The target is an excisionase-family DNA binding domain protein from Caldicellulosiruptor.

Target sequence: MENKKAYTVQEAAKLLSLGKTTIYELIWQNKLKHIKIGRKIIIPETAIQEFIVANTKTNKEWKEEEWNVSIKK

Starting nanobody sequence: DVQLVESGGGLVQPGGSLRLSCAASKSQVEGEIMAWYRQGPGEQRELVAVIDSDDDPSYADSVKGRFTISRDNAKNMVYLLMSNLRPEDTAVYYCNNFRGEPWGQGTQVTVSS

Computed backbone of the complex, before any changes:
């Protein structure tokens, strides 16, 4: 069922479980690759995959952050 | 393995019109964002038109107002209607669903000056 090669901002937001505003912010910050044609923004599947890889933390990184939060609780 | 087959190119005079066709598989047209690119001699391939899954089109500034992209899902076809053609529109035209490779053979459009 995944199988699209490109997405609109609305579709990318749904796919990543993010708000459309967050997608636009990521684009503005150059954190999400995209194609602009006229006023339309197209996000290729490869850009989605690269974004996921770049923003996937290791278990080590998550454990350090979670551990610090847990200590305060 | 999946073929995108472009057709409808030809030689036209400036100001003329052509309609390009893209025959694609159902899985590459239905629900997909479809695009036309072009590549002139010694040039990079450039994106000229897209149509999204809601049939909303958008165009490069260089062709806006002259080109119209459309889709017929029943026939698994994408079209590019080119009007008021100029010599600078001379290129091989390709359709693609943003997969990149493989590209089709394209269809040559030549606008004589």
């Amino acid at each position: 069922m995944e199988n699209k090669k490109a997405y609109t901002v609305q579709e990318a937001a749904k796919l990543l479980s993010l708000g459309k505003t967050t997608i636009y912010e990521l684009i503005w910050q150059n954190k999400l690759k995209h194609i602009k044609i006229g006023r339309k923004i197209i996000i290729p599947e490869t850009a989605i995959q690269e974004f996921i890889v770049a923003n996937t933390k290791t278990n080590k990184e998550w454990k350090e952050e979670e551990w610090n939060v847990s200590i305060k609780k | 393995d999946v073929q995108l087959v472009e057709s409808g190119g030809g030689l036209v005079q400036p100001g003329g019109s052509l309609r390009l066709s893209c025959a694609a598989s159902k899985s590459q047209v239905e629900g997909e964002i479809m695009a036309w690119y072009r590549q002139g001699p010694g040039e990079q391939r450039e994106l000229v038109a897209v149509i999204d899954s809601d049939d909303d089109p958008s165009y490069a500034d260089s062709v806006k107002g002259r080109f119209t992209i459309s889709r017929d899902n029943a026939k698994n076809m994408v079209y590019l209607l080119m009007s008021n053609l100029r010599p600078e529109d001379t290129a091989v035209y390709y359709c693609n669903n943003f997969r990149g490779e493989p590209w089709g053979q394209g269809t040559q459009v030549t606008v004589s000056s």

All structures and effects on binding described here were computed, and none was tested by experiment.

## Round 1: E32G+D52N

In the starting template, binder E32 in CDR1 lay against target K4 and hydrogen-bonded to the K5 backbone. Binder D52 in CDR2 touched target T8 and formed a salt bridge with K40. In predicted binding, E32G+D52N was a large step backward. The variant could not be placed reliably. Removing two negative charges beside target lysines probably cost attraction.

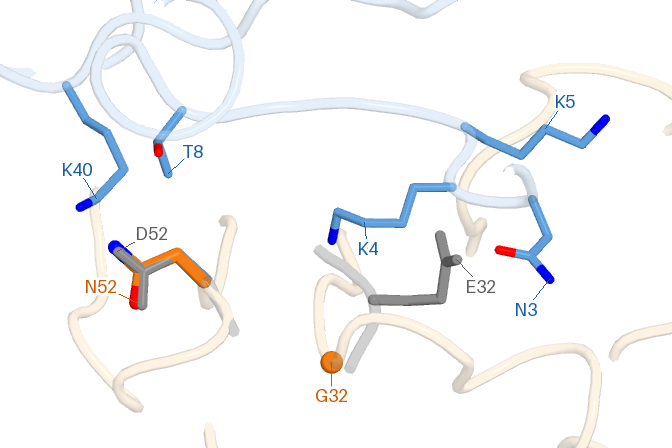
E32G+D52N laid onto the template's pose near target K4, K5, T8 and K40, with old side chains gray, new ones orange and target residues blue. Each close-up shows one of several predicted models, with close polar atoms joined by dashes; the discussion ignores those that don't recur across predictions.

## Round 2: G31W+P57Q

The backbone of binder G31 in CDR1 hydrogen-bonded to target K4, while binder P57 in CDR2 only grazed target K40. G31W+P57Q greatly weakened the modelled interaction. No dependable pose emerged. Glycine permits unusual backbone angles and proline restricts them, so either mutation may have reshaped its loop.

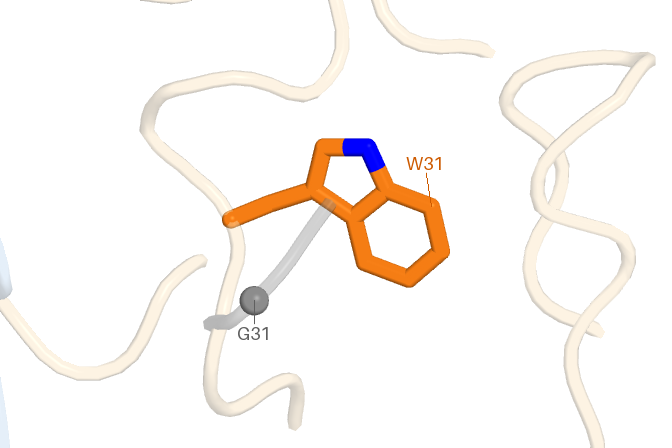
G31W laid onto the template's pose, with no target residue close enough to draw.

## Round 3: E32Q

This mutation swapped acid for amide where the binder met target K4 and the K5 backbone. E32Q versus the template: stronger predicted binding. Q32 hydrogen-bonded to the backbones of target N3 and K5, and binder F98 replaced N97 in packing against K5. An amide can donate hydrogen bonds as well as accept them, which probably suited this stretch of backbone. The variant became the template.

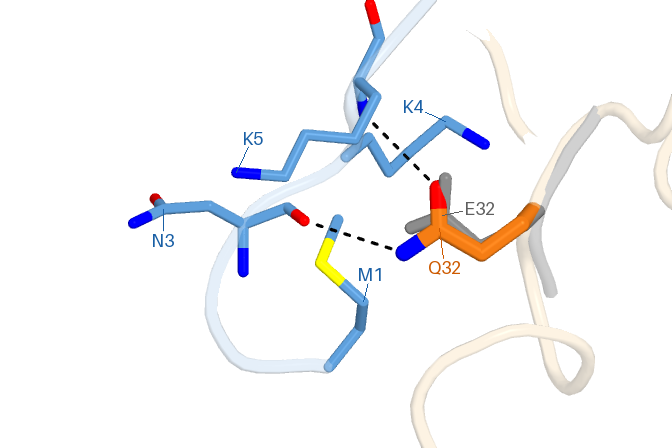
E32Q beside target M1, N3, K4 and K5.

## Round 4: Q32E+D56E

Binder Q32 held the backbones of target N3 and K5, and binder D56 in CDR2 formed a salt bridge with target K40. Set against the template, Q32E+D56E was inferior in computed binding. E32 merely brushed the target, E56 made no lasting contact, and binder S58 lost its hydrogen bond to the target I37 backbone. Both mutations gave up polar contacts, so both may have contributed.

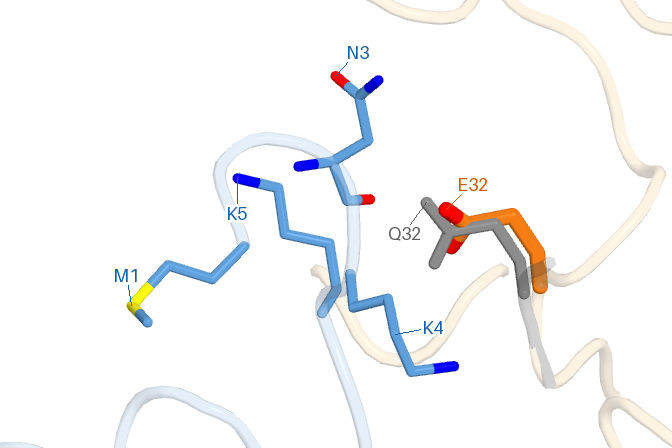
Q32E beside target M1, N3, K4 and K5.

## Round 5: N97E+F98I

In the binder's CDR3, N97 skimmed target K5, while F98 rested against target K5, A6, I35 and I42. The binder with N97E+F98I was a far weaker predicted hit than the template. E97 packed against target K5, but I98 reached only A6 and I42, and binder R99 shifted from target K5 to P44. Isoleucine probably covered the hydrophobic patch less fully than the ring, though the new charge could also have mattered.

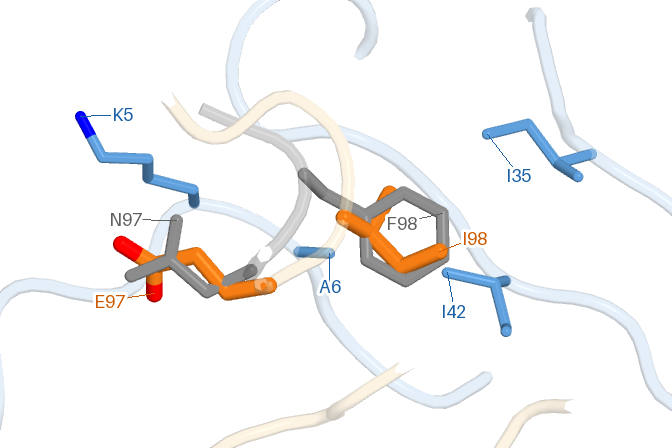
N97E+F98I with target K5, A6, I35 and I42.

## Round 6: Q32Y

An aromatic ring replaced the binder amide that bonded to the backbones of target N3 and K5. For expected binding, Q32Y was a step backward from the template. Y32 kept the bond to target N3 and lay against N3 and K4, but lost the bond to K5. The added packing apparently did not make up for glutamine's polar fit.

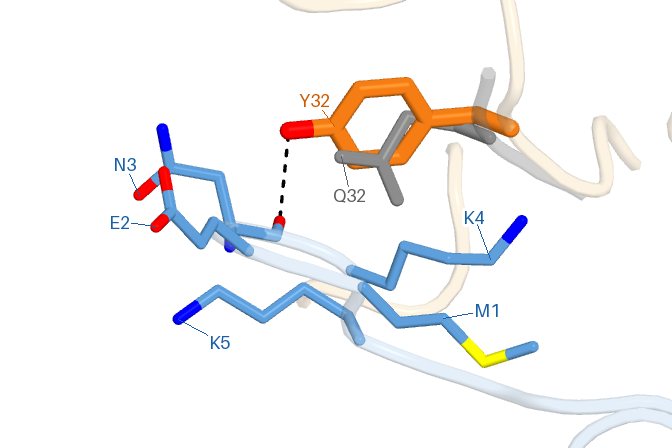
Q32Y alongside target M1 through K5.

## Round 7: D52N

Binder D52, a salt-bridge partner of target K40, was now mutated alone. D52N sharply weakened the predicted interaction, and the variant had no trustworthy pose. Asparagine has nearly the shape of aspartate but no charge, which suggests that pairing with target K40 mattered. This mutation alone could have accounted for the loss in round 1.

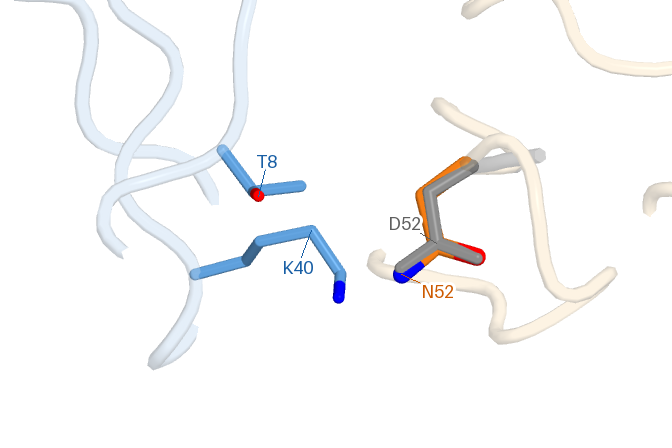
D52N laid onto the template's pose near target T8 and K40.

## Round 8: N97E

Binder N97, in only glancing contact with target K5, was mutated with F98 left intact. N97E versus the template: much weaker modelled binding. The nanobody adopted a different pose, in which E97 formed a salt bridge with target K36. The added charge may have favored a competing arrangement, so a new salt bridge need not mean a better interface.

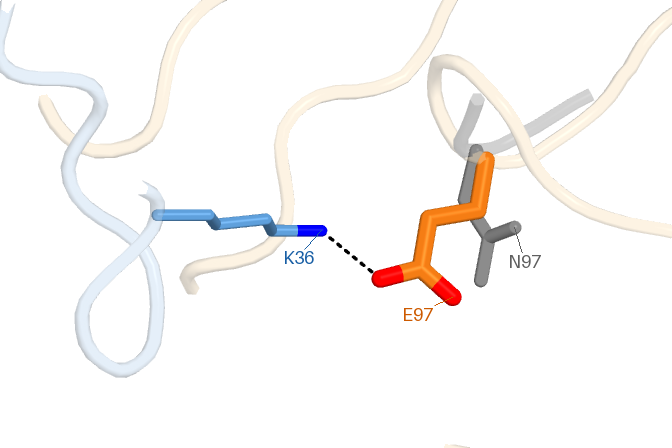
N97E near target K36, with the old binder laid onto the new pose.

## Round 9: S27M+Y59H

Binder S27 in CDR1 had no persistent target contact, and binder Y59 in CDR2 shared a backbone-to-backbone hydrogen bond with target G38. Compared with the template, S27M+Y59H was superior in predicted binding.

The new residues made little contact: M27 grazed target E2, and H59 grazed target I37 and G38. Elsewhere, binder V2 gained packing against target E2, binder Q32 exchanged its bond to the target K5 backbone for one to the E2 backbone, and binder D56 settled against target K40. The benefit may have been indirect, through closer engagement of the target's N-terminal residues, and neither mutation can be credited alone. Both joined E32Q in the template.

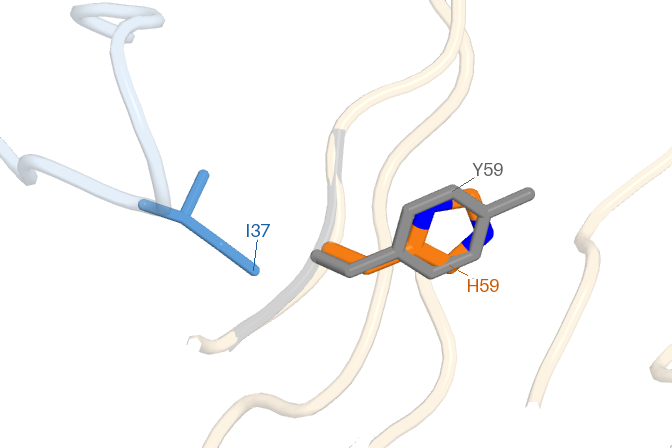
Y59H beside target I37.

## Round 10: I33A+D52N

Binder I33 in CDR1 nestled against target A6, Y7 and I42, while binder D52 touched target T8 and paired with K40. With I33A+D52N, the binder was a far weaker computed hit than the new template. Its placement was uncertain. D52N had already been damaging alone, so any further cost of trimming the isoleucine could not be separated out.

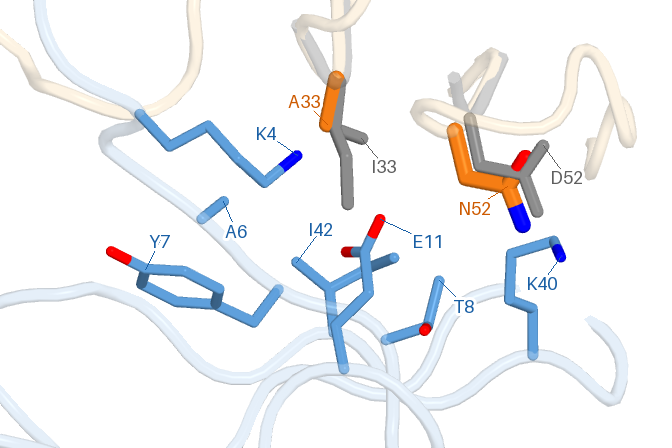
I33A+D52N laid onto the template's pose near target A6, Y7, T8, K40 and I42.

## Round 11: I33M+S53K

Binder I33 covered target A6, Y7 and I42, and binder S53 in CDR2 hydrogen-bonded to target E11. In modelled binding, I33M+S53K fell far behind the template. M33 retained only target I42, and K53 scarcely reached target K4 and E11, forming no salt bridge. Binder G31 also lost its bond to target K4. The longer, flexible side chains probably fitted poorly, although their separate effects were unresolved.

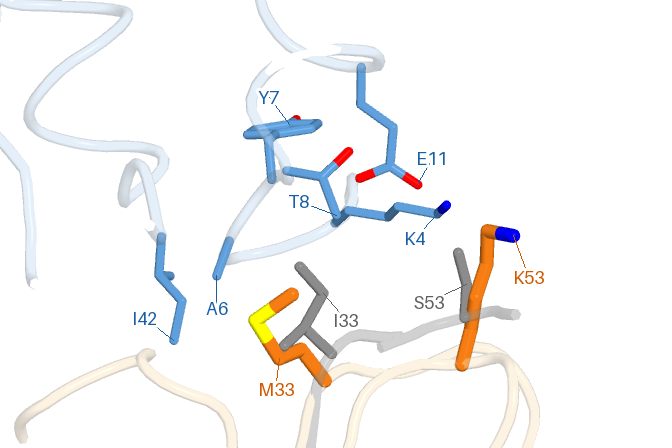
I33M+S53K with target K4, A6, Y7, E11 and I42.

## Round 12: R99K

Binder R99 in CDR3 lay along target E2 and K5 and formed a salt bridge with E2. R99K weakened the predicted interaction. K99 touched only target K5, and binder V2 and Q32 lost their hold on target E2, with Q32 also losing its bond to target N3. Positive charge alone seemed insufficient, perhaps because arginine's reach and broad guanidinium group helped position E2.

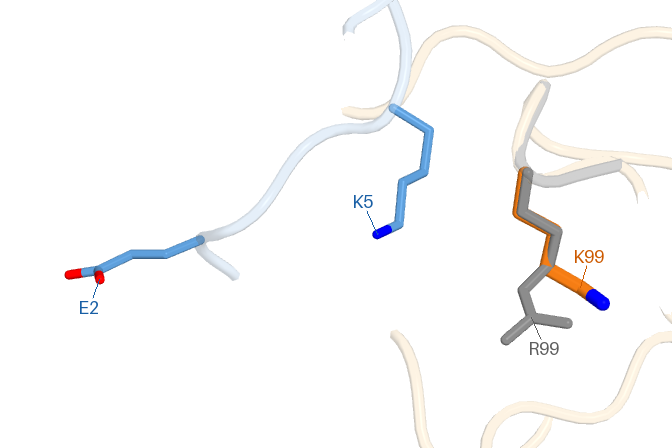
R99K with target E2 and K5.

## Round 13: D52E+S58E

Binder D52 contacted target T8 and paired with K40. Binder S58, also in CDR2, touched that lysine and hydrogen-bonded to the target I37 backbone. D52E+S58E versus the template: far weaker expected binding.

E52 kept the salt bridge, while E58 packed against target I37, G38 and K40 and bonded to the R39 backbone instead. Binder S53 lost its bond to target E11. The longer acids may have displaced CDR2, but the contacts do not explain so large a loss.

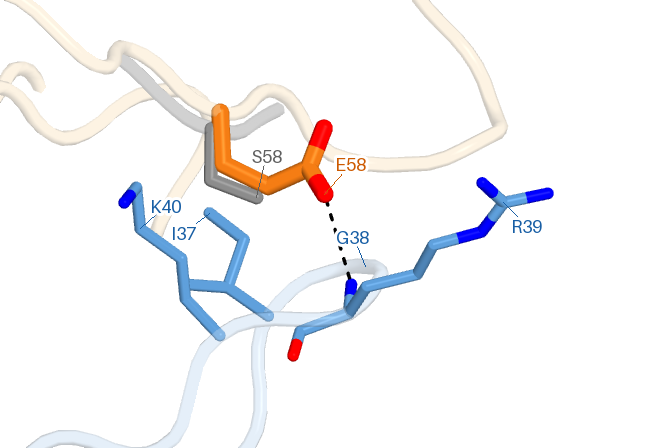
S58E with target I37, G38, R39 and K40.

## Round 14: G31Y+I33F

Binder G31 bonded through its backbone to target K4, and binder I33 sat against target A6, Y7 and I42. Set beside the template, G31Y+I33F was inferior in computed binding. Y31 preserved the backbone bond, and F33 added target T8 to the old contacts. However, binder V2 left target E2, and binder Q32 lost its bonds to target E2 and N3. The extra bulk may have gained local packing at the expense of the N-terminal contacts.

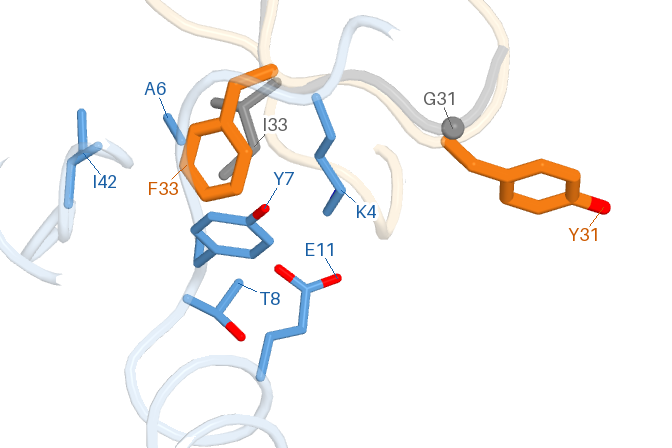
G31Y+I33F with target K4, A6, Y7, T8 and I42.

## Round 15: S53I

Binder S53, the hydrogen-bond partner of target E11, became a branched hydrophobic residue. The binder with S53I was a much weaker predicted hit than the template. No convincing pose was found. Isoleucine is larger and lacks a hydroxyl, so this result, like round 11, was consistent with a need for a small polar side chain.

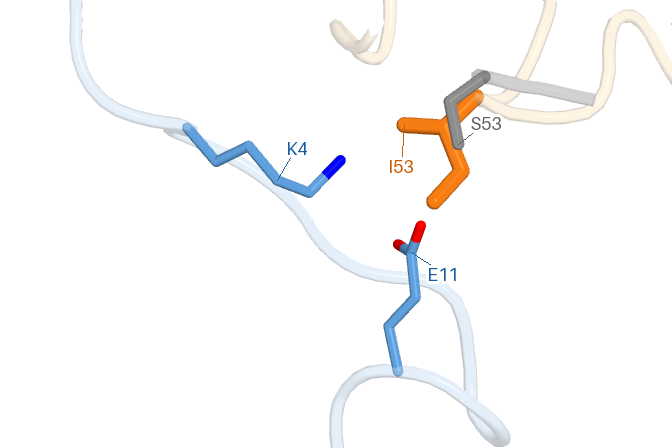
S53I laid onto the template's pose near target K4 and E11.

## Round 16: V50Q

Binder V50 in CDR2 made a hydrophobic contact with I37 on a target strand. For predicted binding, V50Q was a major step back from the template. The variant could not be positioned with confidence. A longer, polar side chain was probably hard to bury against isoleucine, whose side chain offers no hydrogen-bond partner.

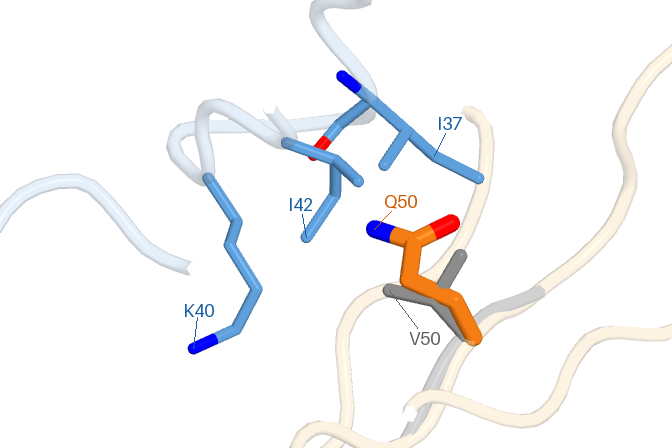
V50Q laid onto the template's pose near target I37, K40 and I42.

## Round 17: Q32E

Binder Q32, now bonded to the backbones of target E2 and N3, was returned to glutamate. Q32E greatly weakened the modelled interaction. E32 only brushed target K4, and target E2 lost both its hydrogen bond with binder N97 and its salt bridge with binder R99. Glutamate cannot donate to backbone carbonyls and may also have repelled E2, disrupting the surrounding network.

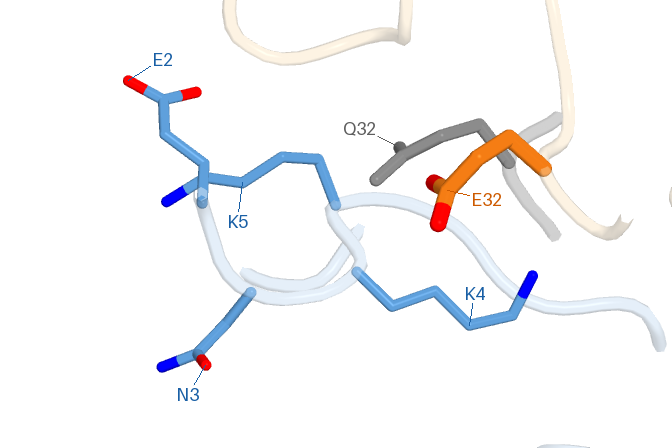
Q32E with target E2, N3, K4 and K5.

## The final design and the target's preferences

The best design was the round 9 template, carrying S27M+E32Q+Y59H. Its predicted binding was far better than that of the starting nanobody, with moderate confidence in the modelled interface.

Final sequence: DVQLVESGGGLVQPGGSLRLSCAASKMQVEGQIMAWYRQGPGEQRELVAVIDSDDDPSHADSVKGRFTISRDNAKNMVYLLMSNLRPEDTAVYYCNNFRGEPWGQGTQVTVSS

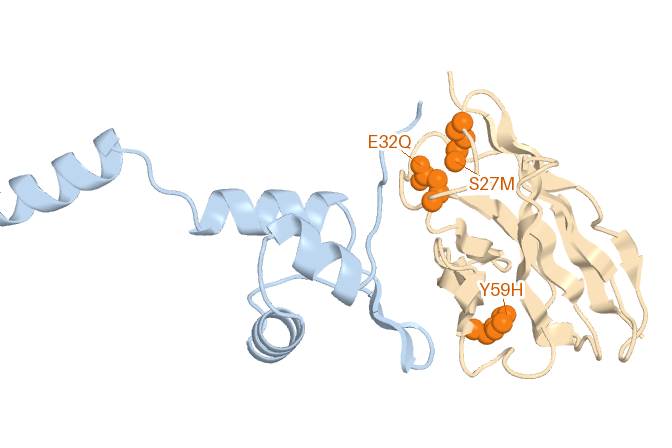
The whole final complex, with the target pale blue, the binder pale orange and the S27M+E32Q+Y59H side chains as orange spheres.

Along the target's N-terminal loop, the predictions favored a polar network: a neutral amide at binder position 32 for the target backbone, and binder N97 and R99 for target E2. Binder M27 and H59 were favored as a pair, despite little direct contact.

The target's hydrophobic surface at A6, Y7, I35, I37 and I42 was best matched by binder I33, V50 and the aromatic F98, with framework L47 also against target I37. In CDR2, the predictions favored short side chains: aspartates at 52 and 56 for target K40, serine at 53 for target E11, and serine at 58 for the target I37 backbone. Support for keeping binder G31, I33, D56, S58 and F98 came only from paired mutations and is less certain.

The predictions argued against an acid at binder position 32 or 97, tyrosine at 32, lysine at 99, losing the charge at 52, a longer polar residue at 50 and a bulky hydrophobic one at 53. Larger side chains that added contacts while breaking existing hydrogen bonds were generally a poor trade.